# Side-chain swaps in a minibinder against a TonB-dependent receptor

The target is a TonB-dependent receptor from Bacteroidota.

Target sequence: MKSMLLLASSLLITVSAFAGTESNEAKKENESQPAAPVEMVQTLQLTGSVVDEKNQEALAGAAIVVDGRKYYSDLDGNFAIKNVKPGRYSVMVELISYESATMEVDLSGSNRELKIGLLQK

Starting binder: LHHMSLRELKRLKRDVKRWLQREMKRKGIKGKEDLDEELAEAFIFYVRVGEAILMKRIELAAQ

The two are predicted to dock like this:
């Protein structure tokens, strides 16, 4: 597997511009619509940095995997994951030629900032 | 990249980082999600240079 950047295959196409009167514009018939309350959106941030544990150099391009989604550290080794719902998350940090690191983060009350050191393989 | 010496790779990494930082500041780009194509390619290259340095260190230590 060459891995490179063949991330280019994106299938688009959702077509229905949904601007007017709801989707399938149909005469509502006797359907009791569940009243979905507007949810109070509480979101938090999970931020941090990734460094080489041995020499403390910032590691750019490390993948931070949270809840199945990937985020990447920037040029200074920093990452920011915004709009995270409160909860406990398993966070995995990966970078080629480094041992992966996994940790659990309790993001239940306030934003969290992590400093993650990776060990060279 | 792997034909370069460790010293050359370290210099290259430093130079690429400096160029990236200047260009991002000049263009007002604060995060990598806003990188244009040129900057994104340079960021990827920067990461690859870092990997090459690590591999070179491992190669030399195995000698």
């Amino acid at each position: 597997m060459k891995s490179m950047l063949l991330l280019a295959s994106s299938l688009l196409i959702t077509v229905s511009a949904f601007a007017g009167t709801e989707s399938n514009e149909a005469k509502k018939e006797n359907e009791s619509q569940p009243a979905a309350p507007v949810e109070m959106v509480q979101t938090l941030q999970l931020t941090g940095s990734v460094v080489d544990e041995k020499n403390q150099e910032a590691l750019a391009g490390a993948a931070i995997v949270v809840d199945g989604r990937k985020y990447y550290s920037d040029l200074d080794g920093n990452f920011a994951i915004k709009n995270v719902k409160p909860g406990r998350y398993s966070v995995m940090v990966e970078l080629i030629s480094y041992e992966s690191a996994t940790m659990e983060v309790d993001l239940s009350g306030s934003n969290r900032e992590l400093k993650i050191g990776l060990l060279q393989k | 990249l792997h034909h370069m010496s460790l010293r050359e790779l370290k210099r290259l990494k430093r130079d690429v980082k400096r160029w990236l930082q200047r260009e991002m500041k000049r263009k007002g780009i604060k995060g990598k999600e806003d990188l244009d194509e040129e900057l994104a390619e340079a960021f990827i290259f920067y990461v690859r240079v870092g990997e090459a340095i690590l591999m070179k260190r491992i190669e030399l230590a195995a000698q």

All structures here are computed, and every verdict on binding is a prediction drawn from a modeled interface, not a measurement.

## Trial 1: Lys17His

Lys17His, in the binder's first helix, is predicted to be damaging. Lys17 lies against target Leu75 and forms a salt bridge with target Asp76, whereas the histidine variant has no reliable modeled pose. Histidine, shorter and mostly neutral, probably cannot maintain that charge pair. The starting design remains the baseline.

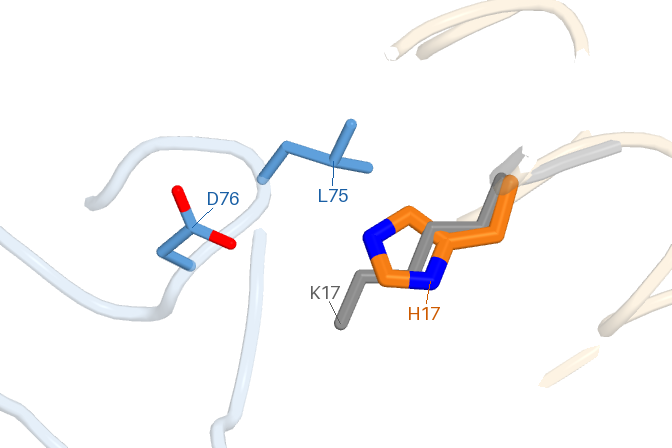
Lys17His is overlaid on the earlier pose near target Leu75 and Asp76, with the old side chain gray, the new one orange and target residues blue. These views use one predicted model apiece and draw its polar contacts as dashes; the text goes by what most predictions agree on, which may be fewer bonds.

## Trial 2: Val47Asn

In the second helix, Val47Asn is expected to reduce affinity. Val47 makes a nonpolar contact with target Ala60, and the variant cannot be placed with confidence. A polar amide likely gains little from facing an alanine methyl group, so valine stays.

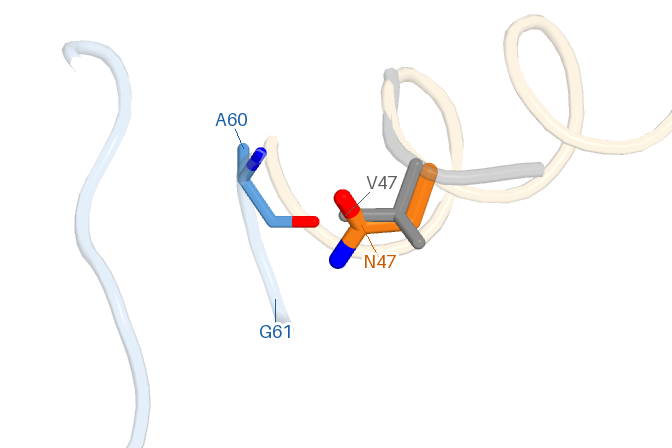
Val47Asn is superimposed on the earlier pose beside target Ala60 and Gly61.

## Trial 3: Lys32Arg/Phe43Leu

The Lys32Arg/Phe43Leu variant is expected to be a weaker binder. Lys32, in the binder's loop, rests on target Tyr72 and Asp74, while Phe43, in the second helix, covers target Ala60, Gly61, Asp74 and Leu75. No dependable pose emerges for the variant. Arginine keeps the charge and leucine gives up the broad aromatic face, but their effects cannot be separated. Neither is kept.

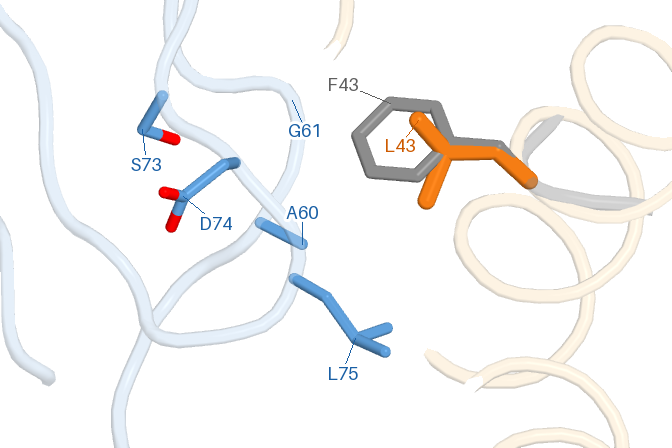
Phe43Leu is laid over the earlier pose among target Ala60, Gly61, Ser73, Asp74 and Leu75.

## Trial 4: Tyr46Val/Arg57Asn

Tyr46Val/Arg57Asn, a pair in the second helix, is expected to hurt. Binder Tyr46 sits against target Ala60 and Leu75, and binder Arg57 only grazes target Asn55 and Gln120. With both shortened, the binder's placement becomes uncertain. Losing the tyrosine ring may leave a nonpolar patch uncovered, though either swap could be responsible. Both are set aside.

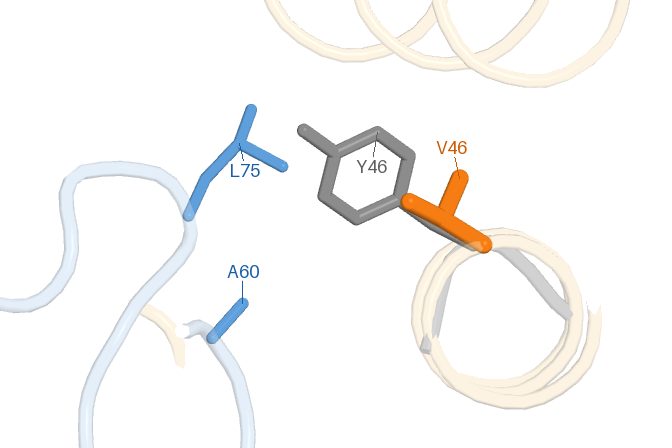
Tyr46Val is overlaid on the earlier pose next to target Ala60 and Leu75.

## Trial 5: Ile58Gln

Ile58Gln, near the end of the second helix, is expected to enhance affinity greatly. Ile58 has no consistent target partner, while glutamine brushes target Gln120 and Lys121 and the binder shifts position. An amide plausibly suits these polar neighbors better, although such light contacts do not explain the size of the gain. The variant becomes the baseline.

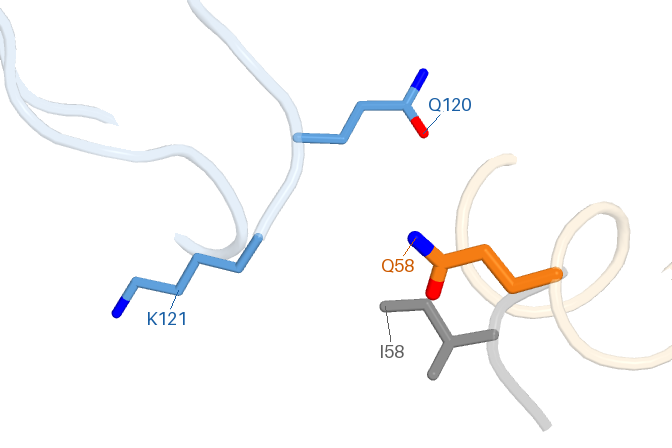
Ile58Gln is shown with target Gln120 and Lys121.

## Trial 6: Leu54His

Leu54His is predicted to be severely damaging. From the second helix, Leu54 nestles against target Ser97, Tyr98 and Gln120. Histidine still meets Ser97 and Gln120, even hydrogen bonding to the latter, but it loses Tyr98 and the pose moves. The added bond apparently cannot replace nonpolar packing against the aromatic residue. Leucine is retained.

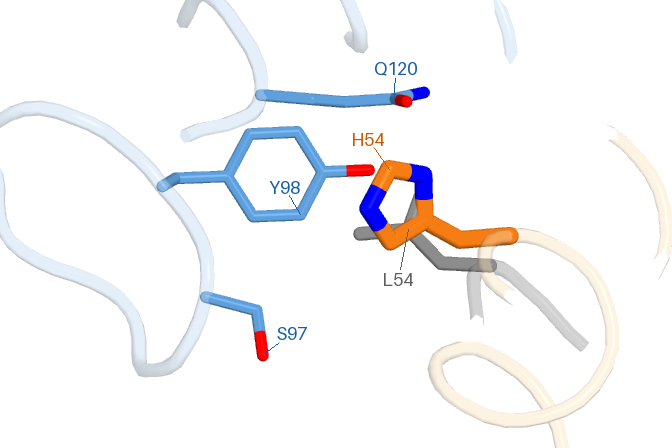
Leu54His appears beside target Ser97, Tyr98 and Gln120.

## Trial 7: Arg57Met

With Arg57Met, the design is expected to be a much weaker binder. In the current baseline, binder Arg57 forms a salt bridge with target Glu57. Methionine offers length without charge, and the variant yields no trustworthy pose. Loss of the ion pair is the likely cause, and arginine stays.

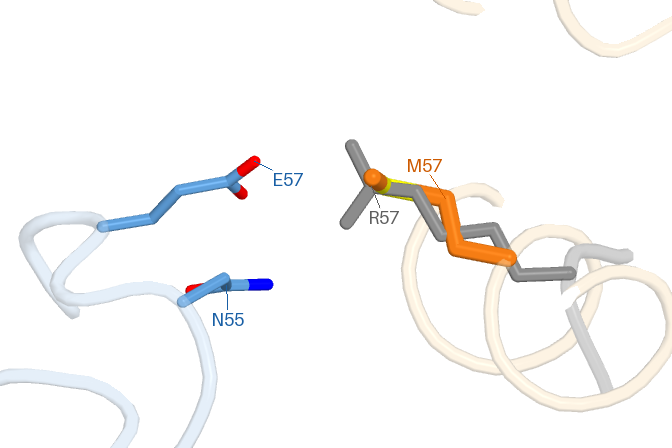
Arg57Met is superimposed on the earlier pose near target Asn55 and Glu57.

## Trial 8: Gln21Lys/Glu51Asn

Gln21Lys/Glu51Asn is predicted to be advantageous. In the first helix, Gln21 scarcely reaches target Leu75 and Asp76, whereas lysine lies along Leu75 and makes a salt bridge with Asp76. In the second helix, Asn51 preserves the glutamate's contact with target Ile96 and its hydrogen bond to target Ser97. The new charge pair is an appealing explanation, but neither swap is tested alone. Both enter the baseline.

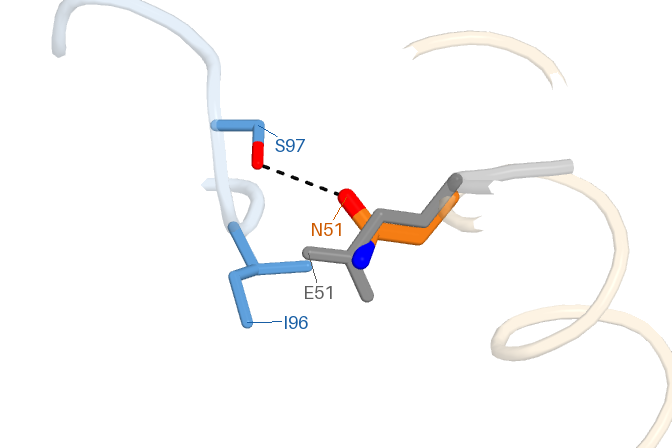
Glu51Asn is shown with target Ile96 and Ser97.

## Trial 9: Phe43Tyr/Leu54Met

Together, Phe43Tyr/Leu54Met is expected to reduce affinity sharply. Binder Phe43 fits against target Ala60, Gly61, Asp74 and Leu75, and binder Leu54 against target Ser97, Tyr98 and Gln120. The variant lacks a convincing pose. The added hydroxyl may crowd the first site, or flexible methionine may fill the second less well. The baseline stands.

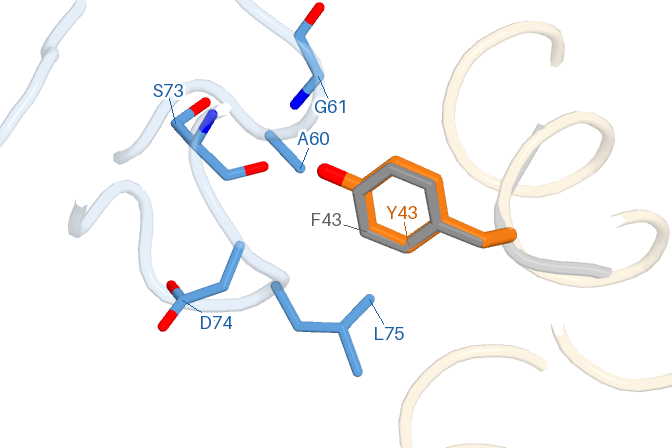
Phe43Tyr is overlaid on the earlier pose among target Ala60, Gly61, Ser73, Asp74 and Leu75.

## Trial 10: Ile44Leu

Ile44Leu is predicted to be tolerated, with essentially no change. Neither isomer makes lasting contact with the target from this second-helix position. Elsewhere, binder Leu54 loses its contact with target Ser97 at no evident cost. The baseline keeps isoleucine.

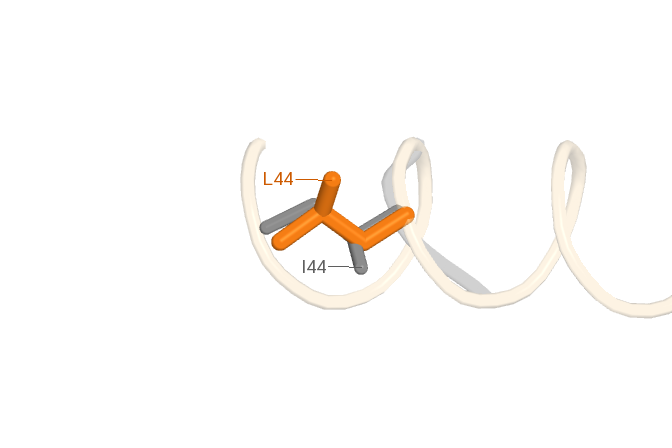
Ile44Leu is shown with no target residue close enough to draw.

## Trial 11: Phe43Tyr/Arg57Phe

Phe43Tyr/Arg57Phe is expected to hurt badly. It adds a hydroxyl to the ring that covers the target patch around Gly61, and removes the charge that pairs with target Glu57. The resulting complex cannot be modeled reliably. Since replacing Arg57 alone with methionine is already very costly, this result need not implicate tyrosine. Neither swap is carried forward.

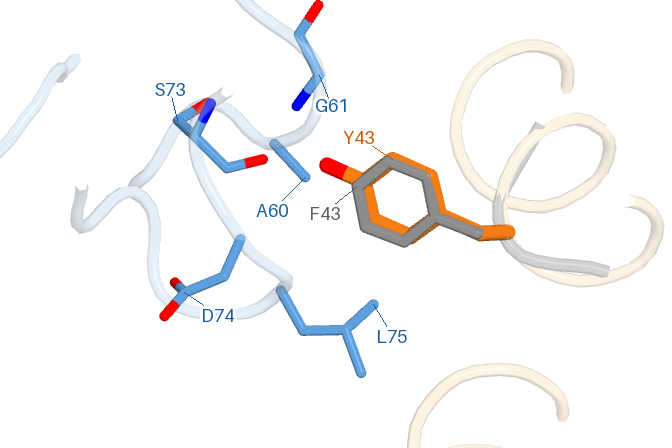
Phe43Tyr is laid onto the earlier pose beside target Ala60, Gly61, Ser73, Asp74 and Leu75.

## Trial 12: Lys32Ile

In the binder's loop, Lys32Ile is expected to help. Lys32 contacts only target Tyr72 in the current baseline, while isoleucine meets both Tyr72 and Asp74. A compact, branched hydrocarbon probably settles against this target strand better than a flexible, charged chain. Ile32 joins the baseline.

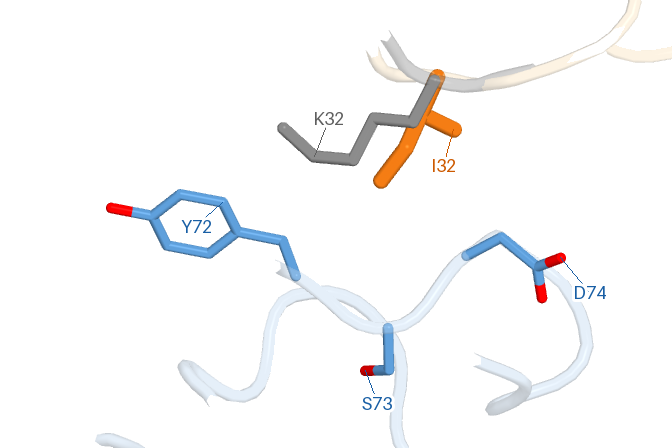
Lys32Ile appears with target Tyr72, Ser73 and Asp74.

## Trial 13: Phe43Ala

Phe43Ala is expected to reduce affinity. The phenyl ring spans target Ala60, Gly61, Asp74 and Leu75, but alanine keeps no stable contact with any of them. This swap isolates position 43 and suggests that the ring's packing contributes in its own right. Phenylalanine remains.

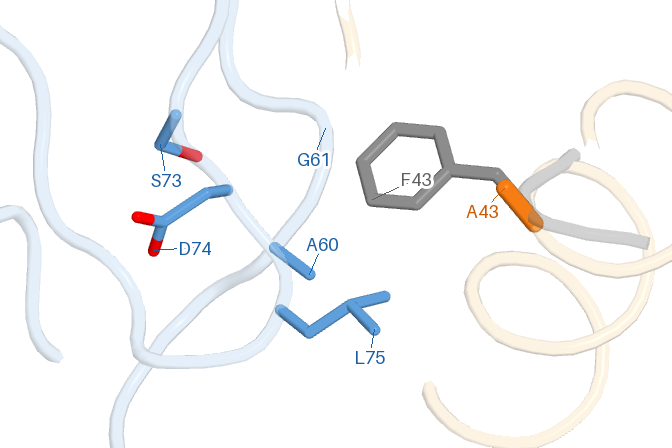
Phe43Ala is shown among target Ala60, Gly61, Ser73, Asp74 and Leu75.

## Trial 14: Glu37Ala

Early in the second helix, Glu37Ala is predicted to be neutral. Neither glutamate nor alanine engages the target consistently, which may be why removing the charge matters so little. The baseline is unchanged.

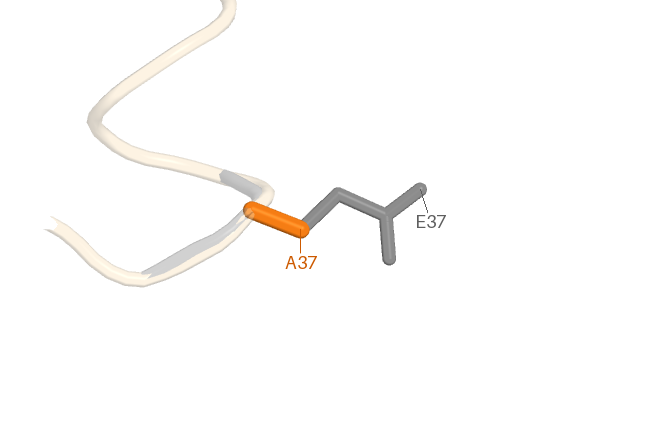
Glu37Ala is shown with the old binder laid onto the new pose and no target residue near enough to draw.

## Trial 15: Lys21His/Phe43Trp

The Lys21His/Phe43Trp variant is expected to be a far weaker binder. In the baseline, Lys21 touches target Leu75 and pairs with target Asp76, while Phe43 occupies the neighboring patch. The variant has no well-defined pose. Histidine may forfeit the salt bridge and tryptophan may be too bulky, but their shares of the loss are unknown. Both are dropped.

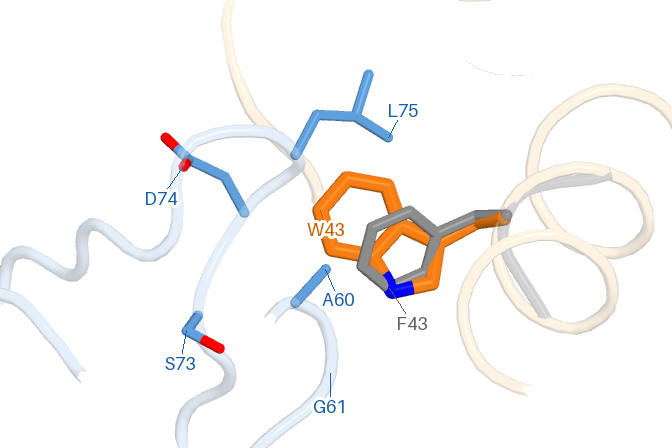
Phe43Trp is superimposed on the earlier pose among target Ala60, Gly61, Ser73, Asp74 and Leu75.

## Trial 16: Ile32Leu

Ile32Leu is predicted to be tolerated, leaving affinity about the same. Leucine lies against target Tyr72 and Asp74 just as isoleucine does, suggesting that nonpolar bulk matters more here than where the side chain branches. Isoleucine stays.

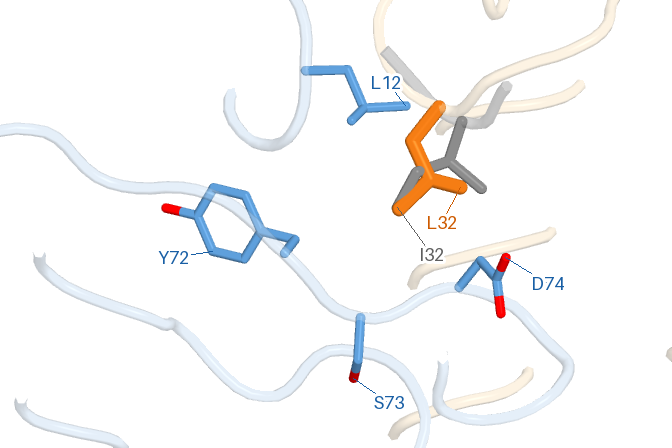
Ile32Leu appears near target Leu12, Tyr72, Ser73 and Asp74, with the old binder laid onto the new pose.

## The final design: Gln21Lys/Lys32Ile/Glu51Asn/Ile58Gln

The best design in the series carries Gln21Lys/Lys32Ile/Glu51Asn/Ile58Gln and is expected to be a much stronger binder than the start. Its interface is modeled with confidence, and in it binder Gln58 hydrogen bonds to the backbone of target Lys121.

Final sequence: LHHMSLRELKRLKRDVKRWLKREMKRKGIKGIEDLDEELAEAFIFYVRVGNAILMKRQELAAQ

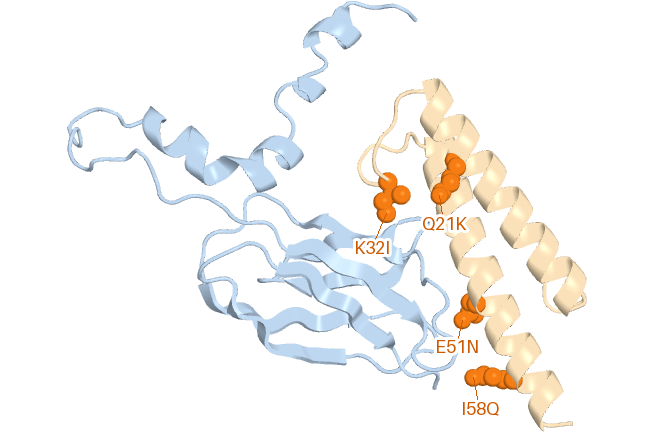
The whole final complex shows the target in pale blue and the binder in pale orange, with side chains that differ from the start as orange spheres.

## What this target wants from a binder

The predictions favor nonpolar cover for the target patch around Ala60, Gly61 and Leu75, supplied by binder Phe43 together with Leu20, Tyr46 and Val47. They also favor isoleucine or leucine at binder position 32, against target Tyr72 and Asp74, and leucine at binder position 54, against target Tyr98.

Around this packing, the preferred side chains are charged or polar. Binder Lys17 and Lys21 pair with target Asp76, and binder Arg57 with target Glu57. Binder Gln58 suits the target's Gln120 and Lys121 end, and binder Asn51 hydrogen bonds to target Ser97, although its benefit is seen only alongside Lys21. Binder positions 37 and 44 lie off the interface and accept the swaps tried.

The predictions argue against uncharged replacements for binder Lys17 or Arg57, polar replacements for Val47 or Leu54, and trimming away the Phe43 ring. Leucine, tyrosine and tryptophan at position 43 also appear only in variants predicted to be weaker, but always with a second swap, so the case against them is less certain.